Side-chain edits in an antibody Fv designed against a Neolewinella protein

The target is a heavy metal-binding domain-containing protein from Neolewinella.

Target sequence: MLTTTVDQLTTHHITQYLGVVSGSSIIGGEERGLLAAALGAAADGIPAPYERLEREARLRAMDHMRQQAELVGGQAIVGLQIKHELLDASRQITLVLALGTAVKLQGW

Starting Fv, with heavy (HC) and light (LC) chains each numbered sequentially: VH: QVQLQQSGAELVKPGASVKLSCKASGYIFIFAEMYWVKQRPGQGLEWIGEIRPQNGYTNFNEKFKSKATLTVDKSSSTAYMQLSSLTSEDSAVYYCTRYYDSFYWGQGTLVTVSA VL: DIQMTQSPASLSVSVGETVTITCRASENDDLFIAWYQQKQGKSPQLLVYADSFLADGVPSRFSGSGSGTQYSLKINSLQSEDFGSYYCQHYFGRPRTFGGGTKLEIK

Predicted starting complex, target first:
């Protein structure tokens, strides 16, 4: 599903705004690595193991958002935002949240 | 502690349907996707499909799309898989497995399709 | 659909040896690889997720590695409790395909 950070598409006409869709995932929940460590390394680069865990969590959050978009008949998502929220610093548990607006496109 | 308790073994006739259950405990049921996996005797693992209890979203391996139906009952934290039009090829152990940020497996349910 | 080609299909090895099992993906697109151990008559158990992270309680003699389309599970200093079947899976894309499995037998 086409997903973009911009709120309009130059290649397609939006015919309908279907509403906000969201998805979330956790880093460091039951057995996983730590988003806090990955973000703490931003000035010096993110260590490869934490980069892989963050990428998995981000893609999972986006996948959940796209599931919502599909269920409401969406053909694309515009205005994508990704947010990371520290839930428990001592256990390094971080929420990854994906937000966007599901839309219908002309000729789809 | 995460636990997935599956229903007991089934002996069924060809052409019938069977509904398997997977009762979850030890986590918040609506936060994790439930997958179903088939394993024929002496053979490997096949991913059947998934359901997300939060919103009822399903996705299937194309091979199983007309064979399996996935549902959940949020109030009992139970996932179900119905298998239809059973043949001998459907004789297998069926597992439920929970995905969130790790995988936990049920003990499996043996389904035997016999004339 | 992404296919996982796992090799070898079987191995006969002695306690103390080092074993490497490989999986090749048919495509290189946002793969995340898990490895499972299945002892006879039991459900699969997670060993490795996200290519190289060990699940809780898994001994350090197990390690996962790989990138692109090539992934491996390595068992150093094989123990008698390690025999059984091993499976890889890509678990982000759909269908979330398993490899064909590797039966590890003690010689």
């Amino acid at each position: 599903m086409l997903t973009t950070t911009v709120d309009q598409l130059t290649t397609h006409h939006i015919t309908q705004y279907l509403g906000v869709v969201s998805g979330s995932s956790i880093i460091g929940g039951e057995e996983r690595g730590l988003l806090a460590a990955a973000l703490g390394a931003a000035a010096d680069g993110i260590p490869a193991p934490y980069e892989r865990l963050e990428r998995e969590a981000r893609l999972r959050a986006m996948d959940h958002m796209r599931q919502q978009a599909e269920l409401v008949g969406g053909q694309a998502i515009v205005g994508l935002q990704i947010k990371h929220e520290l839930l428990d610093a001592s256990r390094q548990i971080t929420l990854v949240l994906a937000l966007g607006t599901a839309v219908k496109l002309q000729g789809w | 502690q995460v636990q997935l308790q599956q229903s007991g073994a089934e002996l069924v006739k060809p052409g019938a349907s069977v509904k398997l259950s997977c009762k979850a405990s030890g986590y918040i049921f609506i936060f994790a996707e439930m997958y179903w996996v088939k394993q024929r005797p002496g053979q490997g693992l096949e991913w059947i499909g998934e359901i997300r209890p939060q919103n009822g979203y399903t996705n299937f391996n194309e091979k199983f799309k007309s064979k399996a139906t996935l549902t959940v009952d949020k109030s009992s934290s139970t996932a179900y898989m119905q298998l239809s039009s059973l043949t001998s090829e459907d004789s297998a152990v069926y597992y439920c497995t929970r995905y969130y940020d790790s995988f936990y497996w049920g003990q499996g349910t043996l389904v035997t399709v016999s004339a | 659909d992404i296919q996982m080609t796992q090799s070898p299909a079987s191995l006969s090895v002695s306690v103390g040896e080092t074993v490497t099992i490989t999986c090749r993906a048919s495509e290189n697109d946002d793969l995340f690889i898990a490895w499972y151990q299945q002892k006879q008559g039991k459900s699969p158990q997670l060993l490795v997720y996200a290519d190289s992270f060990l699940a809780d309680g898994v001994p350090s003699r197990f390690s996962g590695s790989g990138s692109g389309t090539q992934y491996s599970l390595k068992i150093n200093s094989l123990q008698s409790e390690d025999f059984g079947s091993y499976y890889c899976q890509h678990y982000f894309g759909r269908p979330r395909t398993f490899g064909g499995g590797t039966k590890l037998e003690i010689k």

All structures and binding outcomes described here are computed predictions, not measurements.

In round 1, aspartate in place of HC Glu33 and arginine in place of LC Phe92 are predicted to leave binding about unchanged. The shorter acid trades a hydrogen bond to target Gln67 for one to His64 and escapes the like charge of Asp63. LC Arg92 still rests against target Leu59 but loses contact with Asp63 and approaches the positive Arg66. These effects may cancel, and the starting design remains the reference, the best design so far.

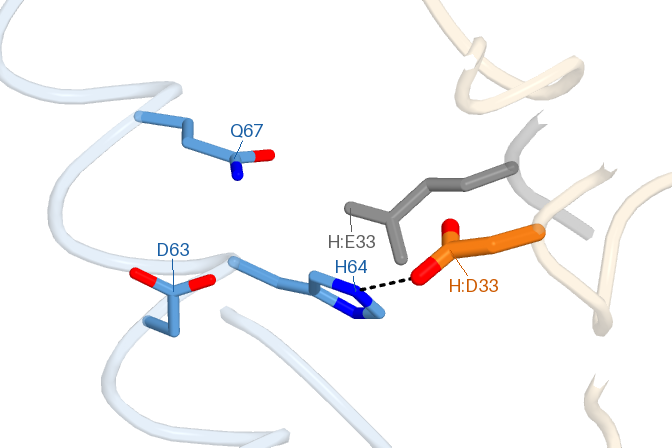
Aspartate (orange) in place of HC Glu33 (gray), with target Asp63, His64 and Gln67 (blue). Each close-up shows one of several predicted models, with close polar atoms joined by dashes; only those that persist from model to model count as bonds in the text.

With tyrosine in place of both HC Arg52 and LC Gly93 in round 2, the complex is predicted to form more readily. HC Tyr52 retains the arginine's packing and hydrogen bond with target His64, while LC Tyr93 makes no lasting contact. Elsewhere, HC Asn55 replaces HC Glu33 in bonding to target Gln67, and LC Tyr49 meets target Leu53. An aromatic ring may suit the histidine better, but neither edit is tested alone. Both enter the reference.

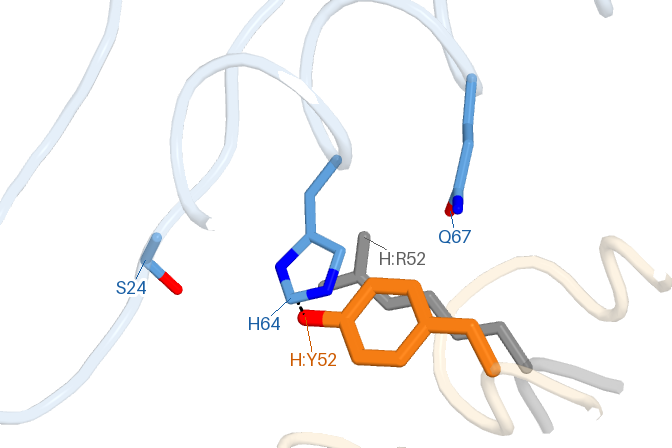
Tyrosine in place of HC Arg52, with target Ser24, His64 and Gln67.

Round 3 puts arginine in place of HC Tyr27, tryptophan in place of HC Tyr52 and isoleucine in place of LC Tyr91, a combination expected to disfavor complex formation. HC Arg27 newly reaches target Glu30 and Asp88 but lies near the like-charged Arg91. HC Trp52 lies against target Ser24 and His64 without the tyrosine's hydrogen bond, and LC Ile91 gives up most contact with target Glu56. These losses may outweigh the gains.

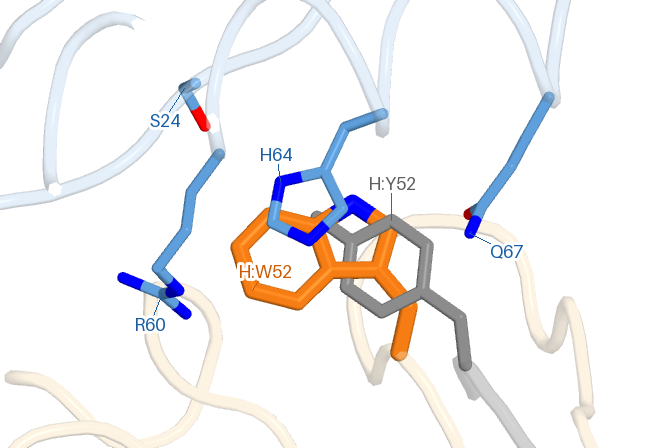
Tryptophan in place of HC Tyr52, with target Ser24, Arg60, His64 and Gln67.

Versus the reference, the round 4 design, with lysine in place of HC Glu33 and alanine in place of LC Tyr91, is predicted to bind far worse. The Fv docks differently: HC Lys33 pairs with target Glu30 and Glu31, whereas the glutamate bonded to His64. LC Ala91 loses the ring's contact with target Glu56. Charge reversal, lost packing or both could unsettle the original arrangement.

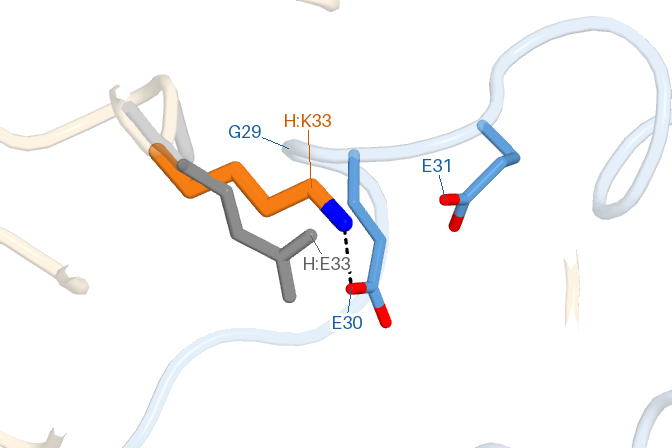
Lysine in place of HC Glu33, with target Gly29, Glu30 and Glu31 and the earlier binder overlaid on the new pose.

In round 5, arginine in place of HC Tyr27 and tryptophan in place of LC Asp30 are predicted to weaken binding. HC Arg27, at a position that had no stable contact, only grazes target Glu30. LC Trp30 leans against target Arg55 where the aspartate formed a salt bridge, and such packing may be a poor substitute for complementary charge.

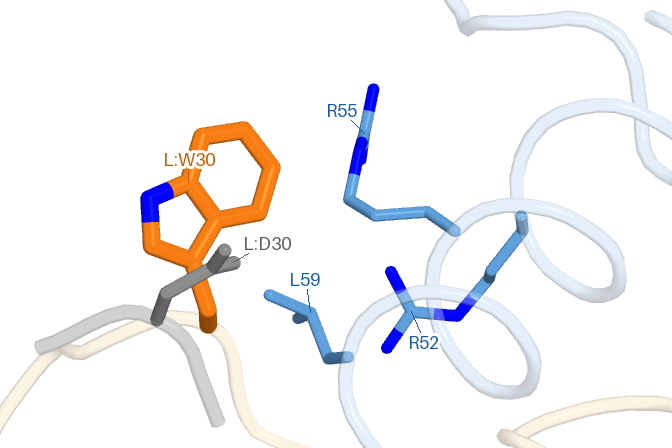
Tryptophan in place of LC Asp30, with target Arg52, Arg55 and Leu59.

With glutamine in place of HC Tyr100 in round 6, the modelled complex forms more readily. Glutamine preserves the contact with target Ile26 and the backbone hydrogen bond to Arg60, and adds a hydrogen bond to Glu30. A slimmer, flexible amide may fit this partly nonpolar, partly charged site better than a ring does. The edit is carried forward.

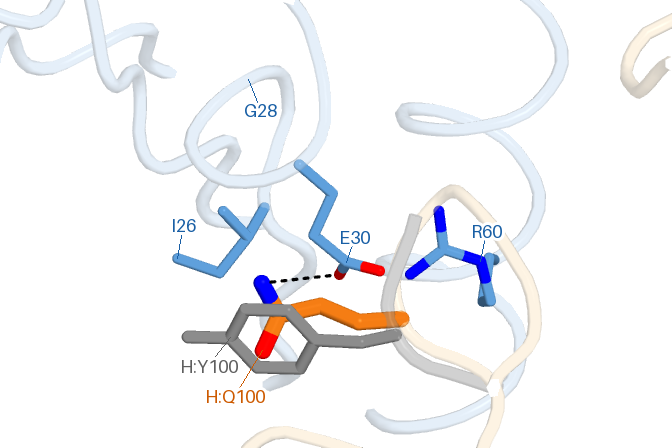
Glutamine in place of HC Tyr100, with target Ile26, Gly28, Glu30 and Arg60.

Round 7 combines isoleucine in place of HC Asp101, phenylalanine in place of HC Tyr104 and leucine in place of LC Asp30, and is expected to disfavor complex formation. HC Ile101 contacts target Glu31 and Leu53 but loses the hydrogen bond to the Gly28 backbone. HC Phe104 stays against target Glu30, while LC Leu30 forfeits the salt bridge to target Arg55. The lost polar contacts seem to matter more than removing an acid from beside target Glu30 and Glu31.

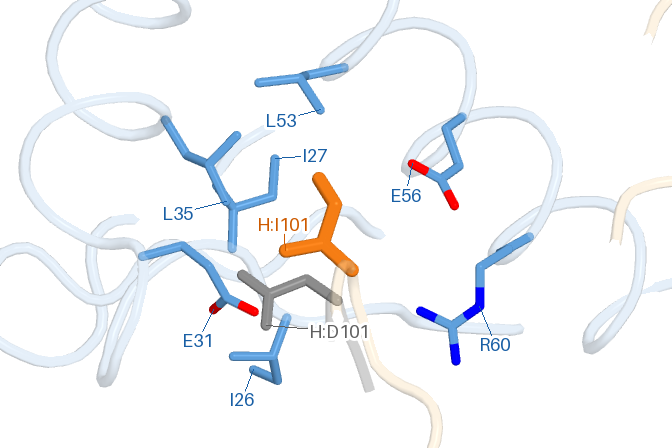
Isoleucine in place of HC Asp101, with target Ile26, Ile27, Glu31, Leu35, Leu53, Glu56 and Arg60.

Compared with the reference, aspartate in place of HC Tyr99 in round 8 gives worse predicted binding. The tyrosine lies against target Glu56 and Arg60 and hydrogen-bonds to both. Aspartate forms a salt bridge with target Arg60 but leaves Glu56, and neighboring loop residues lose bonds to target Gly28 and Glu30. A charge pair apparently cannot replace the ring.

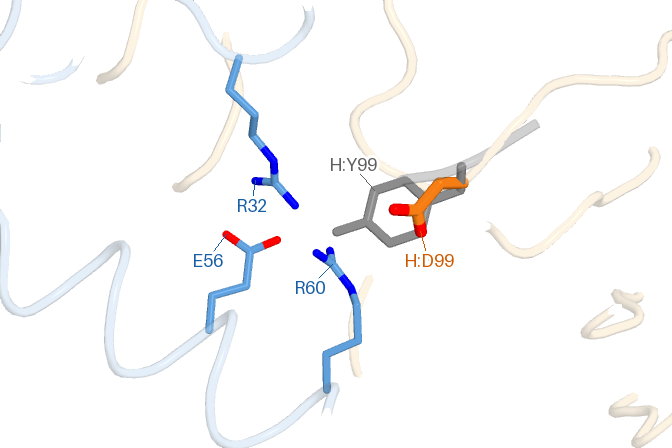
Aspartate in place of HC Tyr99, with target Arg32, Glu56 and Arg60.

In round 9, phenylalanine in place of HC Tyr52, glutamine in place of HC Tyr99 and tyrosine in place of HC Gln100 are predicted to weaken binding. HC Phe52 touches target His64 without a hydrogen bond, and HC Gln99 has no persistent contact. HC Tyr100 rests on target Arg60 but misses Ile26 and Glu30. Any of these losses could contribute.

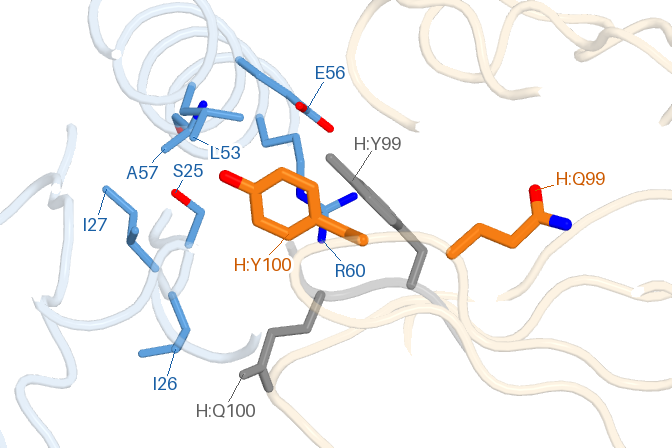
Tyrosine in place of HC Gln100 and glutamine in place of HC Tyr99, with target residues including Ile26, Glu56 and Arg60.

With asparagine in place of HC Tyr99 in round 10, the complex is predicted to form less readily. Asparagine loses target Glu56 and only brushes Arg60, and the adjacent HC Gln100 loses its own contacts. Since this residue is neutral, the cost probably reflects the missing ring more than charge.

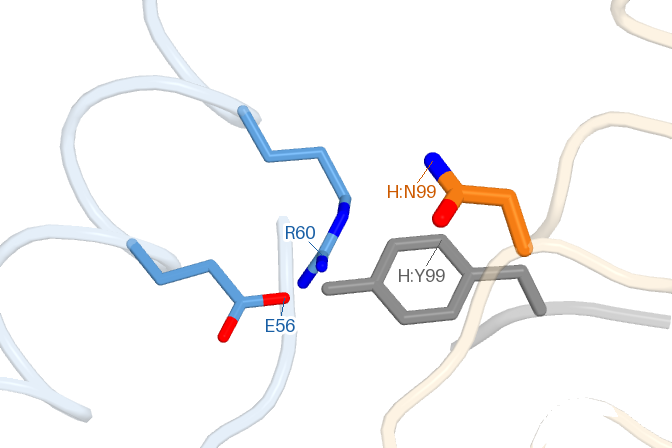
Asparagine in place of HC Tyr99, with target Glu56 and Arg60.

Valine in place of HC Tyr99, in round 11, is expected to disfavor complex formation. Valine scarcely reaches target Arg60 and misses Glu56, while HC Arg98 and Gln100 lose their bonds to target Glu30. Nonpolar character without the ring's reach appears insufficient.

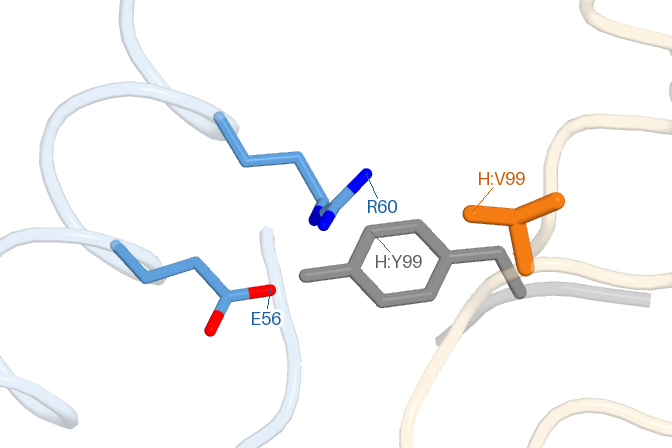
Valine in place of HC Tyr99, with target Glu56 and Arg60.

Versus the reference, the round 12 design, with serine in place of HC Asp101 and proline in place of HC Ser102, is predicted to bind worse. The old residues' hydrogen bonds to the target Gly28 backbone and Glu30, respectively, disappear. HC Tyr99 also leaves target Glu56, and HC Gln100 leaves target Ile26. This suggests a shifted loop, perhaps because proline constrains the backbone, though the edits are not separated.

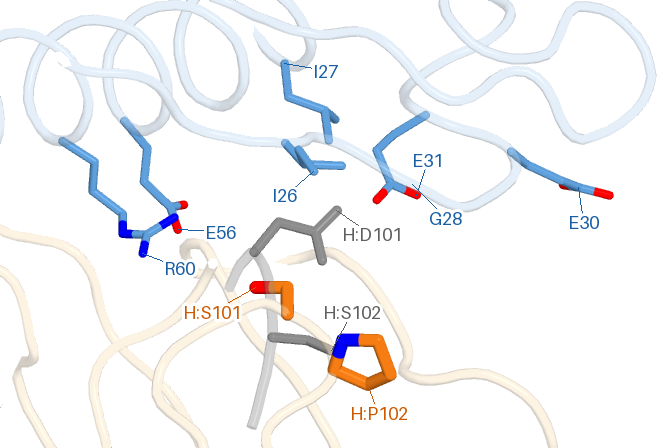
Serine and proline in place of HC Asp101 and Ser102, with target residues including Ile26, Gly28, Glu30 and Glu56.

In round 13, arginine in place of HC Tyr57 and lysine in place of LC Arg94 are predicted to weaken binding. The tyrosine covers target Gln67, Glu70 and Leu71 and hydrogen-bonds to Glu70. HC Arg57 keeps target Gln67 and forms a salt bridge with Glu70 but loses Leu71. LC Lys94 preserves the salt bridge to target Asp63, so lost aromatic packing is a plausible, unproven cause.

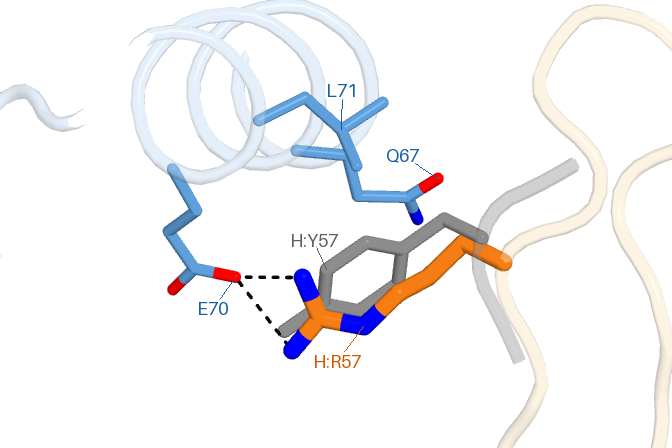
Arginine in place of HC Tyr57, with target Gln67, Glu70 and Leu71.

With aspartate in place of HC Glu33, phenylalanine in place of HC Tyr99 and arginine in place of LC Phe92 in round 14, the modelled complex forms more readily. HC Asp33 keeps the hydrogen bond to target His64 while avoiding Asp63, and LC Arg92 maintains contact with target Leu59. HC Phe99 still spans target Glu56 and Arg60, so the hydroxyl's hydrogen bonds appear dispensable. The other two edits were neutral together in round 1, which hints at a benefit from phenylalanine, but that background differed. All three enter the reference.

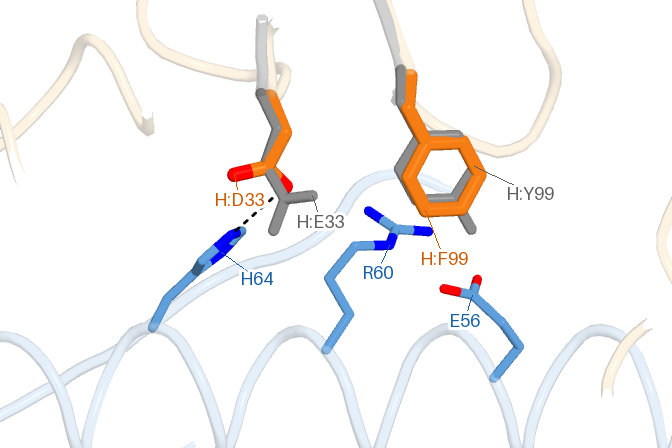
Phenylalanine in place of HC Tyr99 and aspartate in place of HC Glu33, with target Glu56, Arg60 and His64.

Round 15 puts glutamine in place of HC Asn59, glutamate in place of LC Asp51 and leucine in place of LC Arg92, and is expected to leave complex formation essentially unaffected. HC Gln59 remains at the fringe near target Gln67, LC Glu51 keeps the salt bridge to target Arg52, and LC Leu92 still meets target Leu59. These conserved contacts probably explain the tolerance, and the reference stands.

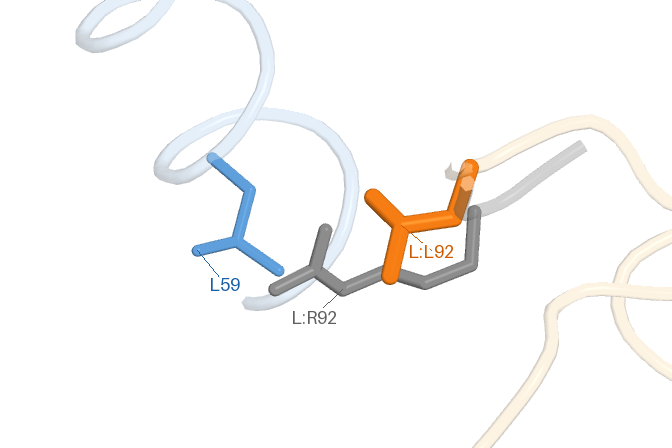
Leucine in place of LC Arg92, with target Leu59.

The best design is that of round 14, which carries HC Asp33, Tyr52, Phe99 and Gln100 with LC Arg92 and Tyr93, and is predicted to bind far better than the starting Fv.

Final sequence: VH: QVQLQQSGAELVKPGASVKLSCKASGYIFIFADMYWVKQRPGQGLEWIGEIYPQNGYTNFNEKFKSKATLTVDKSSSTAYMQLSSLTSEDSAVYYCTRFQDSFYWGQGTLVTVSA VL: DIQMTQSPASLSVSVGETVTITCRASENDDLFIAWYQQKQGKSPQLLVYADSFLADGVPSRFSGSGSGTQYSLKINSLQSEDFGSYYCQHYRYRPRTFGGGTKLEIK

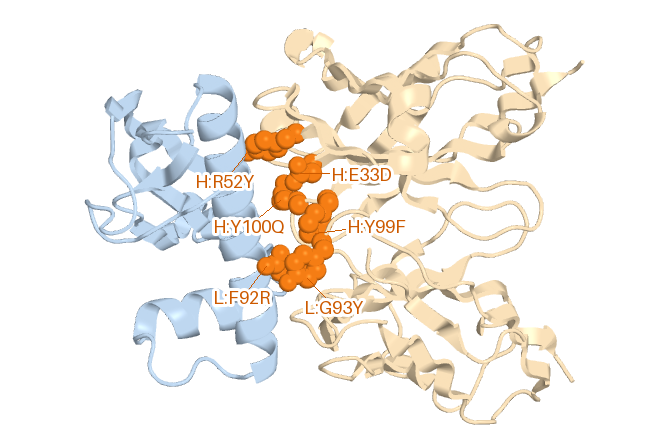
The final complex, with the target pale blue, the binder pale orange and side chains that differ from the start as orange spheres.

The predictions favor aromatic side chains along the target's helical surface: phenylalanine or tyrosine at HC 99 across target Glu56 and Arg60, HC Tyr52 at target His64, and HC Tyr57 over target Gln67, Glu70 and Leu71. LC Tyr91 and the unedited LC Phe32 and Phe53 extend this packing. Beside target Ile26 and Gly28, they favor the polar HC Gln100 and Asp101. Acids at LC 30 and 51 complement target Arg52 and Arg55, LC Arg94 pairs with target Asp63, and a short acid at HC 33 bonds to target His64. LC 92 accepts varied side chains that reach target Leu59.

The predictions disfavor smaller, nonaromatic residues at HC 99, even one that gains a salt bridge. Less certainly, because those edits come in combinations, they argue against lysine at HC 33, proline at HC 102, nonpolar replacements for LC Asp30 or HC Asp101, and loss of the HC Tyr52 hydroxyl or of the rings at HC 57 and LC 91.